Interviewer: The target is a DUF6455 domain-containing protein from Rhodobacterales, with this sequence: MGIFSKVFNSSDLVSGMARRLGADIASDLLENPDMNATNMRSLVIRCAACRDQEGCAALQQGRAHLDHAPDYCMNKDYLEHLARG

The binder is a nanobody of 122 residues, starting from this sequence: EVQLVESGGGLVQPGGSLTLSCAASGFTFSIYSMAWYRQAPGKKRELVAGILLIEITNYADSVKGRFTISRDNAKNSVYLQMNSLRAEDTAVYYCAAGLLLSWRNESDFNYWGQGTLVTVSS

Modelled complex:
Amino acid sequence: MGIFSKVFNSSDLVSGMARRLGADIASDLLENPDMNATNMRSLVIRCAACRDQEGCAALQQGRAHLDHAPDYCMNKDYLEHLARG
Amino acid sequence: EVQLVESGGGLVQPGGSLTLSCAASGFTFSIYSMAWYRQAPGKKRELVAGILLIEITNYADSVKGRFTISRDNAKNSVYLQMNSLRAEDTAVYYCAAGLLLSWRNESDFNYWGQGTLVTVSS
Repeated sequence: MGIFSKVFNSSDLVSGMARRLGADIASDLLENPDMNATNMRSLVIRCAACRDQEGCAALQQGRAHLDHAPDYCMNKDYLEHLARG
Repeated sequence: EVQLVESGGGLVQPGGSLTLSCAASGFTFSIYSMAWYRQAPGKKRELVAGILLIEITNYADSVKGRFTISRDNAKNSVYLQMNSLRAEDTAVYYCAAGLLLSWRNESDFNYWGQGTLVTVSS
């Protein structure tokens, strides 16, 4: 699997996981404009380093809601913290 | 107040080229992902090309290799370079903006322009 394929998939997977956790990335972007492009690049890069993007995609297709991100998710702490408010 | 204003549409022969522009105002352009959609008569509106705030791009299969999306954050503008135009590219082209990391859901775009007509005569 090439790095471009993983990076391309990462934006969709991060967005889908945030939606299922109830993490409002859009509001975070609006509140912290000076740092948000860097934060968004970091989310995508971390997800591109994920060991199981295929498992993440399958999990998302099977669930409309998640209480927790899977343990392998490189963005778990950020997304779960954002989801709690 | 948010505005997206498309320009550059017109009548062109098959094989020709056009450049569409979308000028944005009323929001912090650099944190929005941008997209071009198009709608042909009697068809659903479809994604043509998107460019995220982090400048990752995506294209519909039907336009890959012929169209190029780009953005200029200093000018608050997004562009669509359309080459090798075909009759099936005839449509109203819309500029859209959203706070998002994915192009999969049309409903995630918050702001839409009024559209610019591209006609490719067969």

Where do they meet?

Designer: On a helical surface of the target, where hydrophobic residues such as A26, L29, L30, A37, M40 and V44 accompany the polar S11, D12, S15 and R19. The binder reaches it mainly through two loops, CDR2 and CDR3. Numbering is sequential along each chain, with no antibody scheme. Every structure I describe, like every rise, fall or tie in binding, is a computational estimate rather than a measurement.

Interviewer: Call the best design so far the template. True or false: L to G at position 99 weakens the nanobody's predicted binding.

Designer: True, it is predicted to weaken. Binder L99, in CDR3, rests against target A26 and L30. Glycine has no side chain to cover that patch and also makes a loop more flexible, either of which could hurt. The variant has no reliable placement on the target, so this is inference.

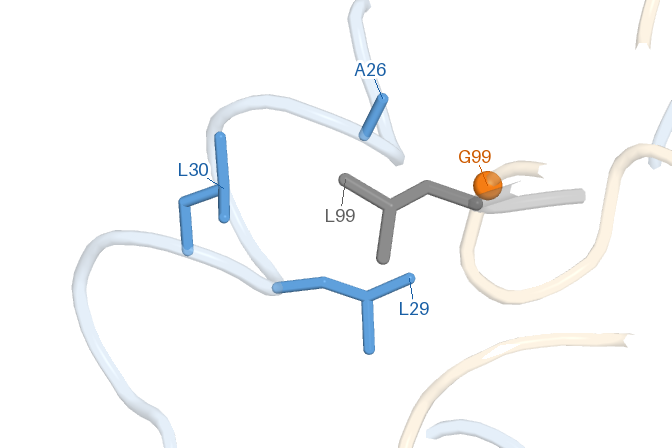
L to G at position 99, overlaid on the template's pose near target A26, L29 and L30, with the old side chain gray, the new residue orange and target residues blue. The close-ups each come from a single predicted structure, whose polar contacts are dashed; the text follows the consensus of the predictions, so the two can differ.

Interviewer: Is predicted binding enhanced by I to D at position 54 with N to Q at position 105?

Designer: No, it is predicted to diminish. Binder I54 lies against target M40, R41 and V44, while binder N105 only grazes target R19. The new arrangement is uncertain. Putting a charge into a largely hydrophobic contact may be costly, even beside an arginine, but the two mutations aren't separated.

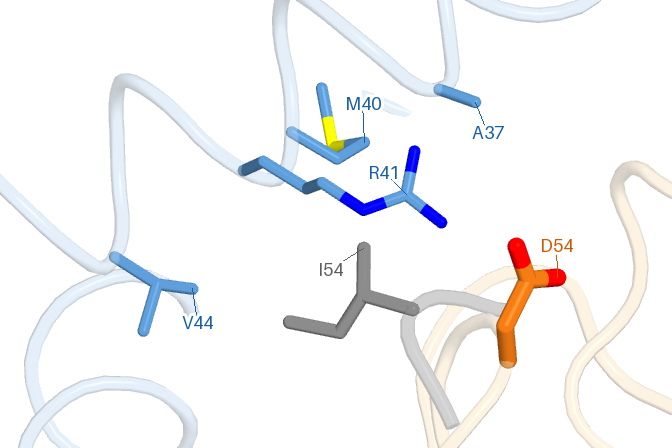
I to D at position 54, overlaid on the template's pose, with target A37, M40, R41 and V44.

Interviewer: Tell me whether L to V at position 99 with S to L at position 102 should bind better or worse than the template.

Designer: Worse, by prediction, with no dependable binding geometry. Valine may be too short to reach target A26 and L30, and leucine lacks the hydroxyl of binder S102, which hydrogen-bonds to target D12. Either could be responsible.

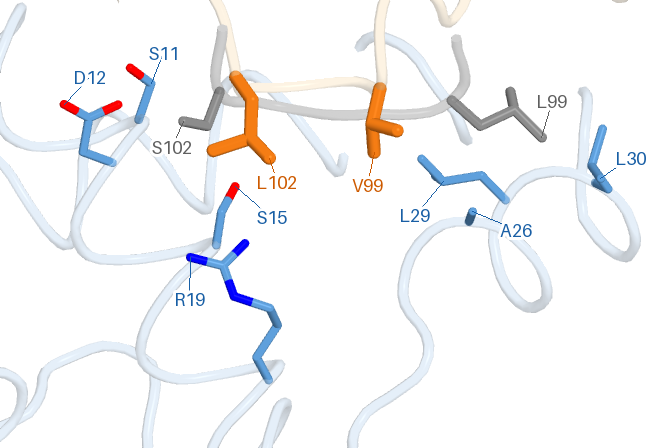
L to V at position 99 and S to L at position 102, with target D12, A26 and L30.

Interviewer: Label L to F at position 101 with S to T at position 102 as a predicted gain, loss or neutral.

Designer: A predicted loss. Binder L101 leans on target M40 and hydrogen-bonds through backbone to target S11, next to the bond between binder S102 and target D12. Both mutations keep the general chemistry but add bulk, so crowding is plausible, though the new contacts are unresolved.

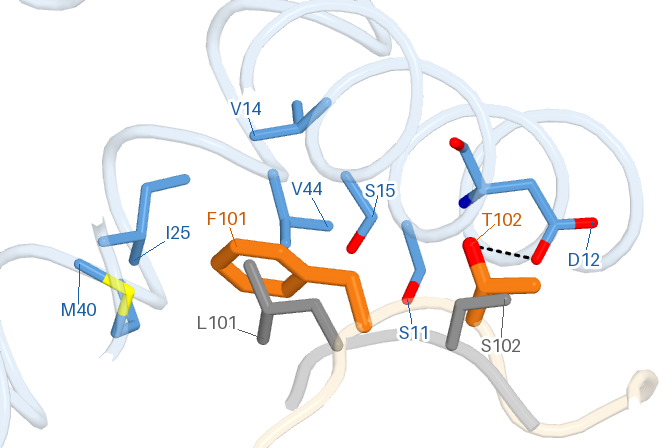
L to F at position 101 and S to T at position 102, with target S11, D12 and M40.

Interviewer: Tighter or looser modelled binding after L to Y at position 99?

Designer: Looser, as modelled, and without a trustworthy fit. Tyrosine's broad ring and polar tip may suit target A26 and L30 less well than leucine's compact hydrocarbon does.

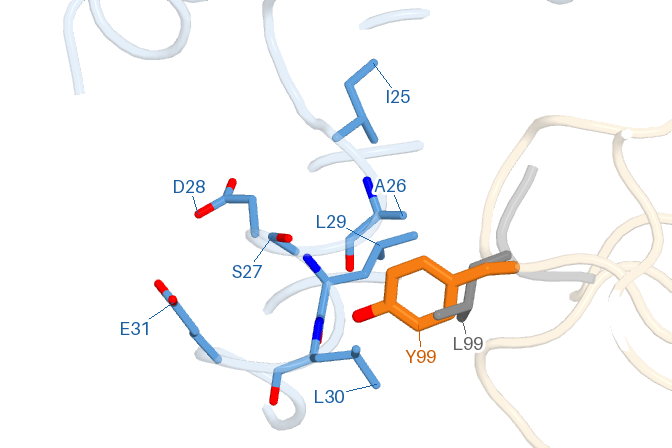
L to Y at position 99, overlaid on the template's pose, with target A26, L29 and L30.

Interviewer: Would L to P at position 52 be expected to hurt how the binder sticks?

Designer: Yes, it's predicted to hurt. Binder L52 only brushes target S11, and the variant can't be placed reliably, so contacts explain little. Proline restricts the backbone and removes an amide hydrogen, which might distort CDR2.

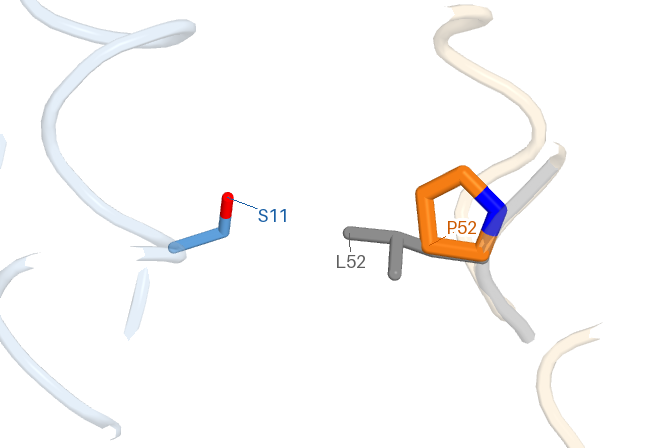
L to P at position 52, with target S11.

Interviewer: True or false: I to L at both positions 54 and 56 weakens computed binding.

Designer: True, it is computed to be weaker. Binder I54 meets target M40, R41 and V44, and binder I56 meets target V7. Where the leucines settle is unclear. They match isoleucine in size but branch farther from the backbone, suggesting that shape matters at one or both positions.

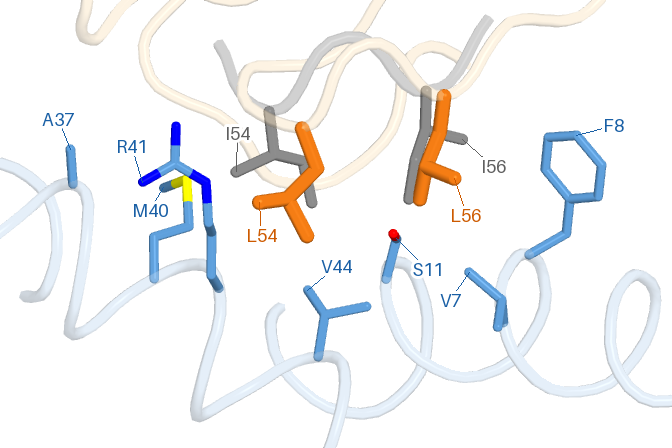
I to L at positions 54 and 56, with target V7, M40, R41 and V44.

Interviewer: Does I to T at position 56 with S to Y at position 102 enhance predicted binding?

Designer: No, predicted binding is diminished, and the starting design remains the template. Threonine offers target V7 less hydrophobic surface, and tyrosine carries its hydroxyl much farther out than the serine that bonds to target D12. Without a credible structure, both remain possible causes.

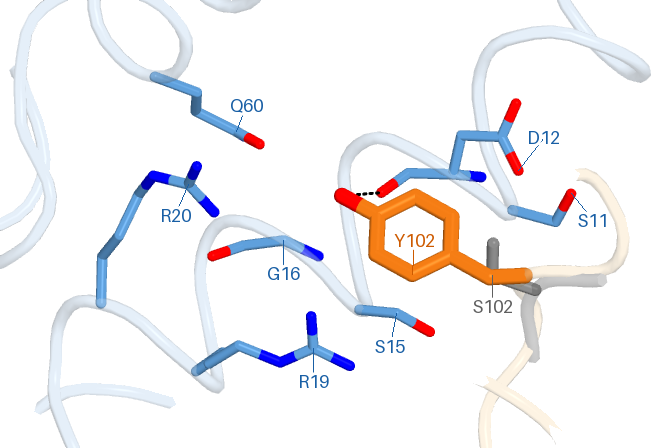
S to Y at position 102, with target S11, D12, S15 and R19.

Interviewer: Should L to T at position 100 leave binding better or worse?

Designer: Better, in the prediction, and this becomes the template. Binder L100 has no consistent target contact, whereas T100 lightly touches target S15. Elsewhere, binder L53 picks up target A37 and binder L101 picks up target V14. Meanwhile binder I54 loses target M40, and binder N58 and W103 come off target F8. Since threonine itself touches so little, it may help by letting the loops settle differently.

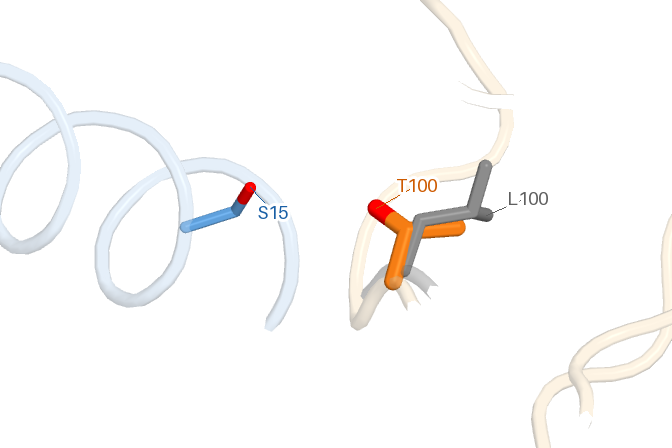
L to T at position 100, with target S15.

Interviewer: Gain, loss or neutral: what is the prediction for L to I at position 52?

Designer: A large predicted loss, with no convincing bound arrangement. Leucine's faint contact with target S11 doesn't explain that. As with proline, I suspect an effect on the shape of CDR2.

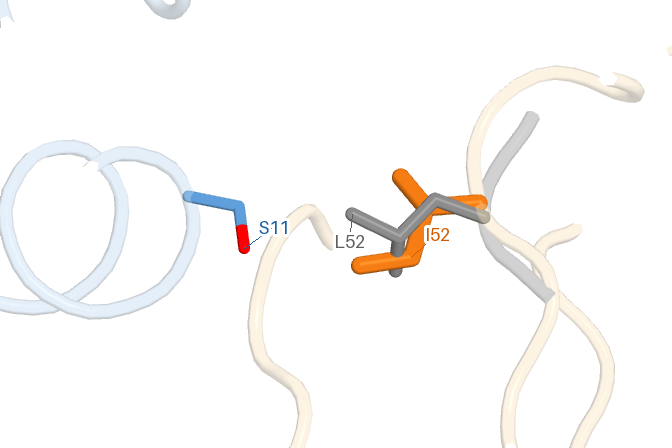
L to I at position 52, with target S11.

Interviewer: Do you expect tighter or looser binding after T to V at position 100?

Designer: Neither, really. Predicted binding is about equal, so T100 stays. Valine gives up the light touch on target S15, binder N58 regains target F8, and binder L101 loses target V14. Valine resembles threonine without the hydroxyl, which suggests that a small, branched shape matters more here than polarity.

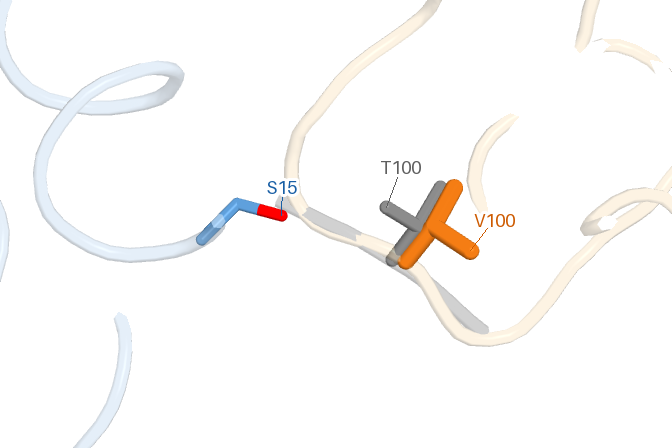
T to V at position 100, with target S15.

Interviewer: With T100 in place, would L to Y at position 99 hurt predicted binding?

Designer: Yes, it's predicted to hurt badly. In this template, binder L99 nestles among target A26, L29 and L30. The tyrosine design finds no clear seat, again consistent with a patch that fits leucine more closely.

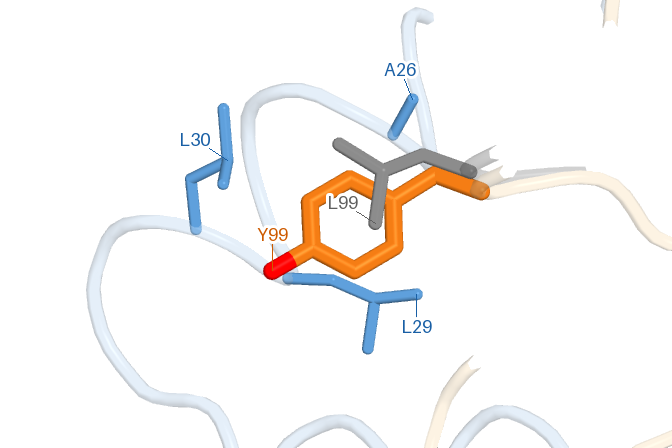
L to Y at position 99, with target A26, L29 and L30.

Interviewer: True or false: E to G at position 55 with W to M at position 103 makes a weaker predicted binder.

Designer: False, it is predicted to be stronger, and both mutations enter the template. Binder position 55 makes no lasting target contact with either residue. Binder W103 skims target S11 and D12, while M103 skims only the aspartate. These contacts don't explain the improvement, and neither mutation can take the credit alone.

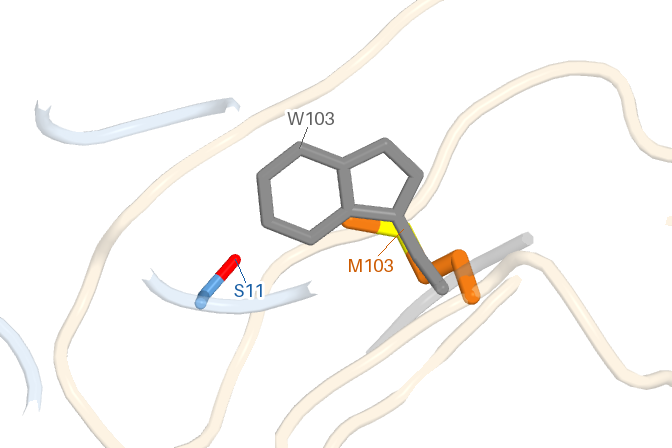
W to M at position 103, with target S11.

Interviewer: Is modelled binding enhanced by S to K at position 102?

Designer: No, modelled binding is greatly diminished. Binder S102 sits against target D12 and hydrogen-bonds to it. Lysine could in principle pair with that aspartate, but no reliable complex emerges. With this mutation made alone, the likely lesson is that the position needs a small hydrogen-bonding residue.

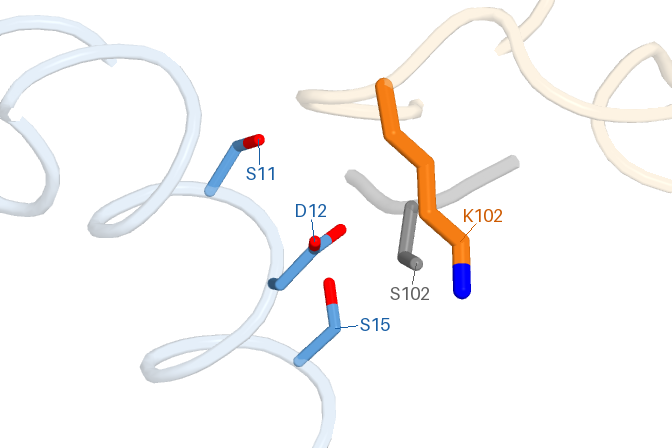
S to K at position 102, with target S11, D12 and S15.

Interviewer: Tell me whether L to M at position 99 is expected to bind better or worse than the template.

Designer: Far worse, by prediction. Methionine keeps target A26 and L30 but loses target L29, although binder I31 gains contact with target L30. A flexible, unbranched chain apparently can't substitute for leucine's forked end, even though both are hydrophobic.

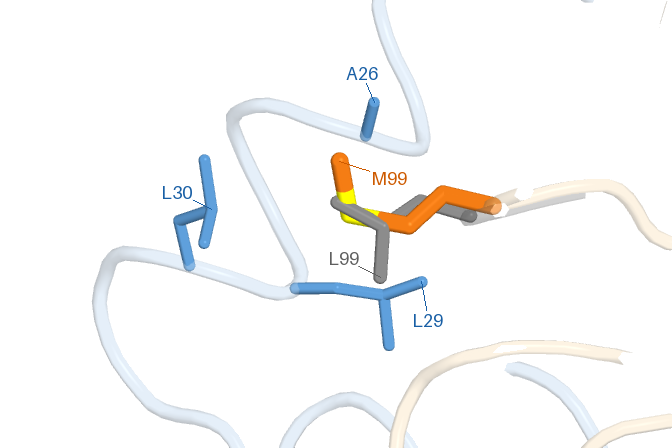
L to M at position 99, with target A26, L29 and L30.

Interviewer: How would you label I to Y at position 54 with S to H at position 102: computed gain, loss or neutral?

Designer: A large computed loss. Rings replace both the isoleucine against target M40, R41 and V44 and the serine bonded to target D12. Either may be too bulky, but the geometry is too uncertain to say.

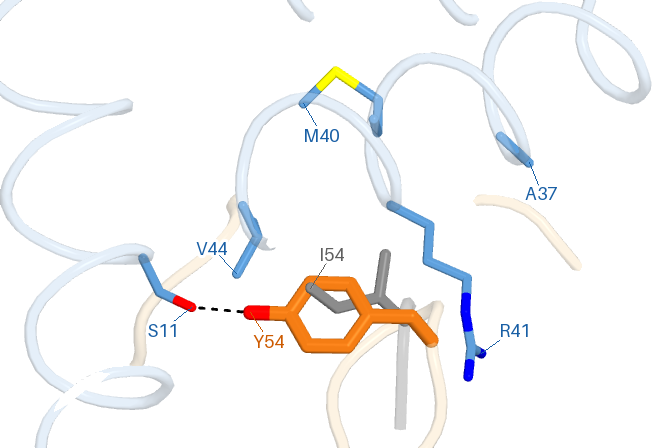
I to Y at position 54, with target A37, M40, R41 and V44.

Interviewer: Tighter or looser predicted binding after L to M at position 101?

Designer: Predicted to be looser. Methionine preserves the backbone hydrogen bond to target S11 and the contact with target M40, and it also reaches target I25. The contacts therefore don't account for the decline. The cost of ordering a more flexible side chain is one possibility.

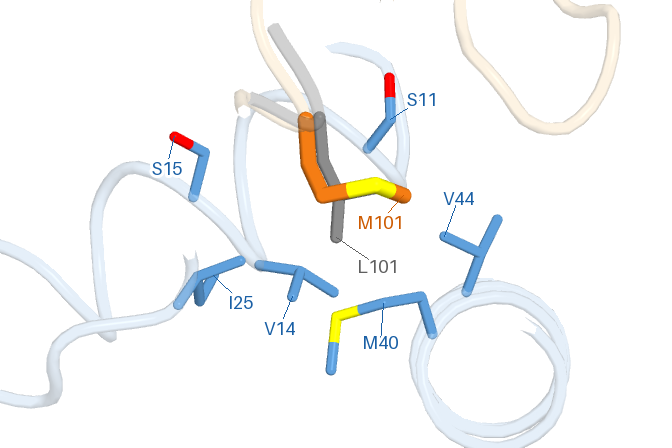
L to M at position 101, with target S11, I25 and M40.

Interviewer: Would M to K at position 103 hurt the binder's modelled grip?

Designer: Yes, it's predicted to hurt a great deal. Methionine hardly meets target D12, whereas lysine forms a salt bridge and a backbone hydrogen bond with it. Lysine also lies against target F8 and hydrogen-bonds to that residue's backbone and to target S11. However, binder S102 loses its hold on target D12, and binder L53 leaves target A37. The new interactions may displace more valuable ones.

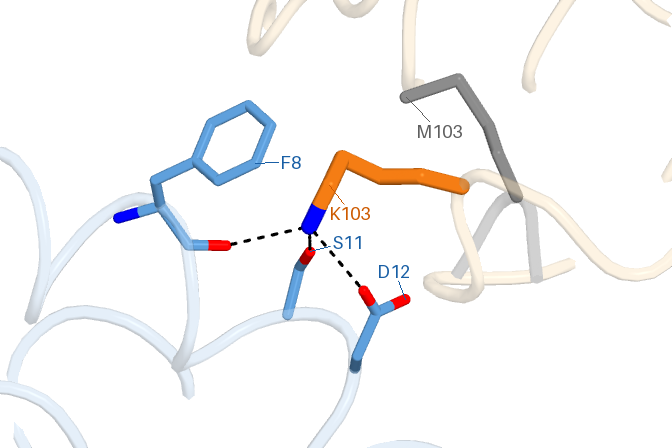
M to K at position 103, with target F8, S11 and D12.

Interviewer: True or false: L to F at position 53 with G to E at position 55 weakens predicted binding.

Designer: False, it is predicted to strengthen, and this becomes the template. Binder F53 keeps leucine's contacts with target L29 and A37 and adds target M40. Binder position 55 returns to glutamate, still without a stable partner on the target. Fuller coverage of the hydrophobic surface by the ring is a plausible reason, though the mutations aren't tested apart.

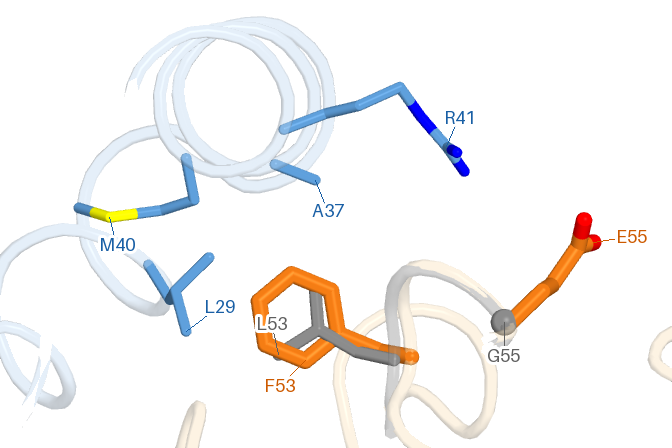
L to F at position 53 and G to E at position 55, with target L29, A37, M40 and R41.

Interviewer: Which design ranks best overall?

Designer: That one, which is predicted to bind far better than the start, with moderate confidence in its interface. Its net mutations are L to F at position 53, L to T at position 100 and W to M at position 103.

Its sequence is: EVQLVESGGGLVQPGGSLTLSCAASGFTFSIYSMAWYRQAPGKKRELVAGILFIEITNYADSVKGRFTISRDNAKNSVYLQMNSLRAEDTAVYYCAAGLTLSMRNESDFNYWGQGTLVTVSS

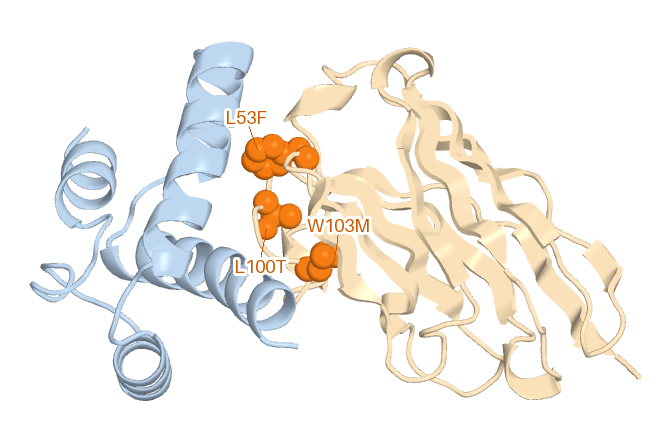
The whole final complex, with the target pale blue, the binder pale orange and side chains that differ from the start as orange spheres.

Interviewer: So what does this target want from a binder?

Designer: The predictions favor closely fitted hydrophobic side chains. Binder L99 covers target A26, L29 and L30, and every design replacing it fares worse. Binder F53 spans target L29, A37 and M40, with binder I31 alongside on target L29 and P33. Branched aliphatic residues appear to suit binder position 54, against target R41 and V44, and position 101, against target M40. These also make backbone hydrogen bonds, to target R41 and S11 respectively.

On the polar side, the predictions favor a small serine at binder position 102, hydrogen-bonded to target D12. Binder R104 forms a salt bridge with that same aspartate, and binder D108 pairs with target R19, though no mutation tests either. Binder position 100 does well with compact threonine or valine, and position 52 with leucine, despite their scant contact.

They argue against proline or isoleucine at binder position 52, methionine at 99 or 101, added bulk at 102, and a lysine at 103 that appears to compete with the serine for target D12.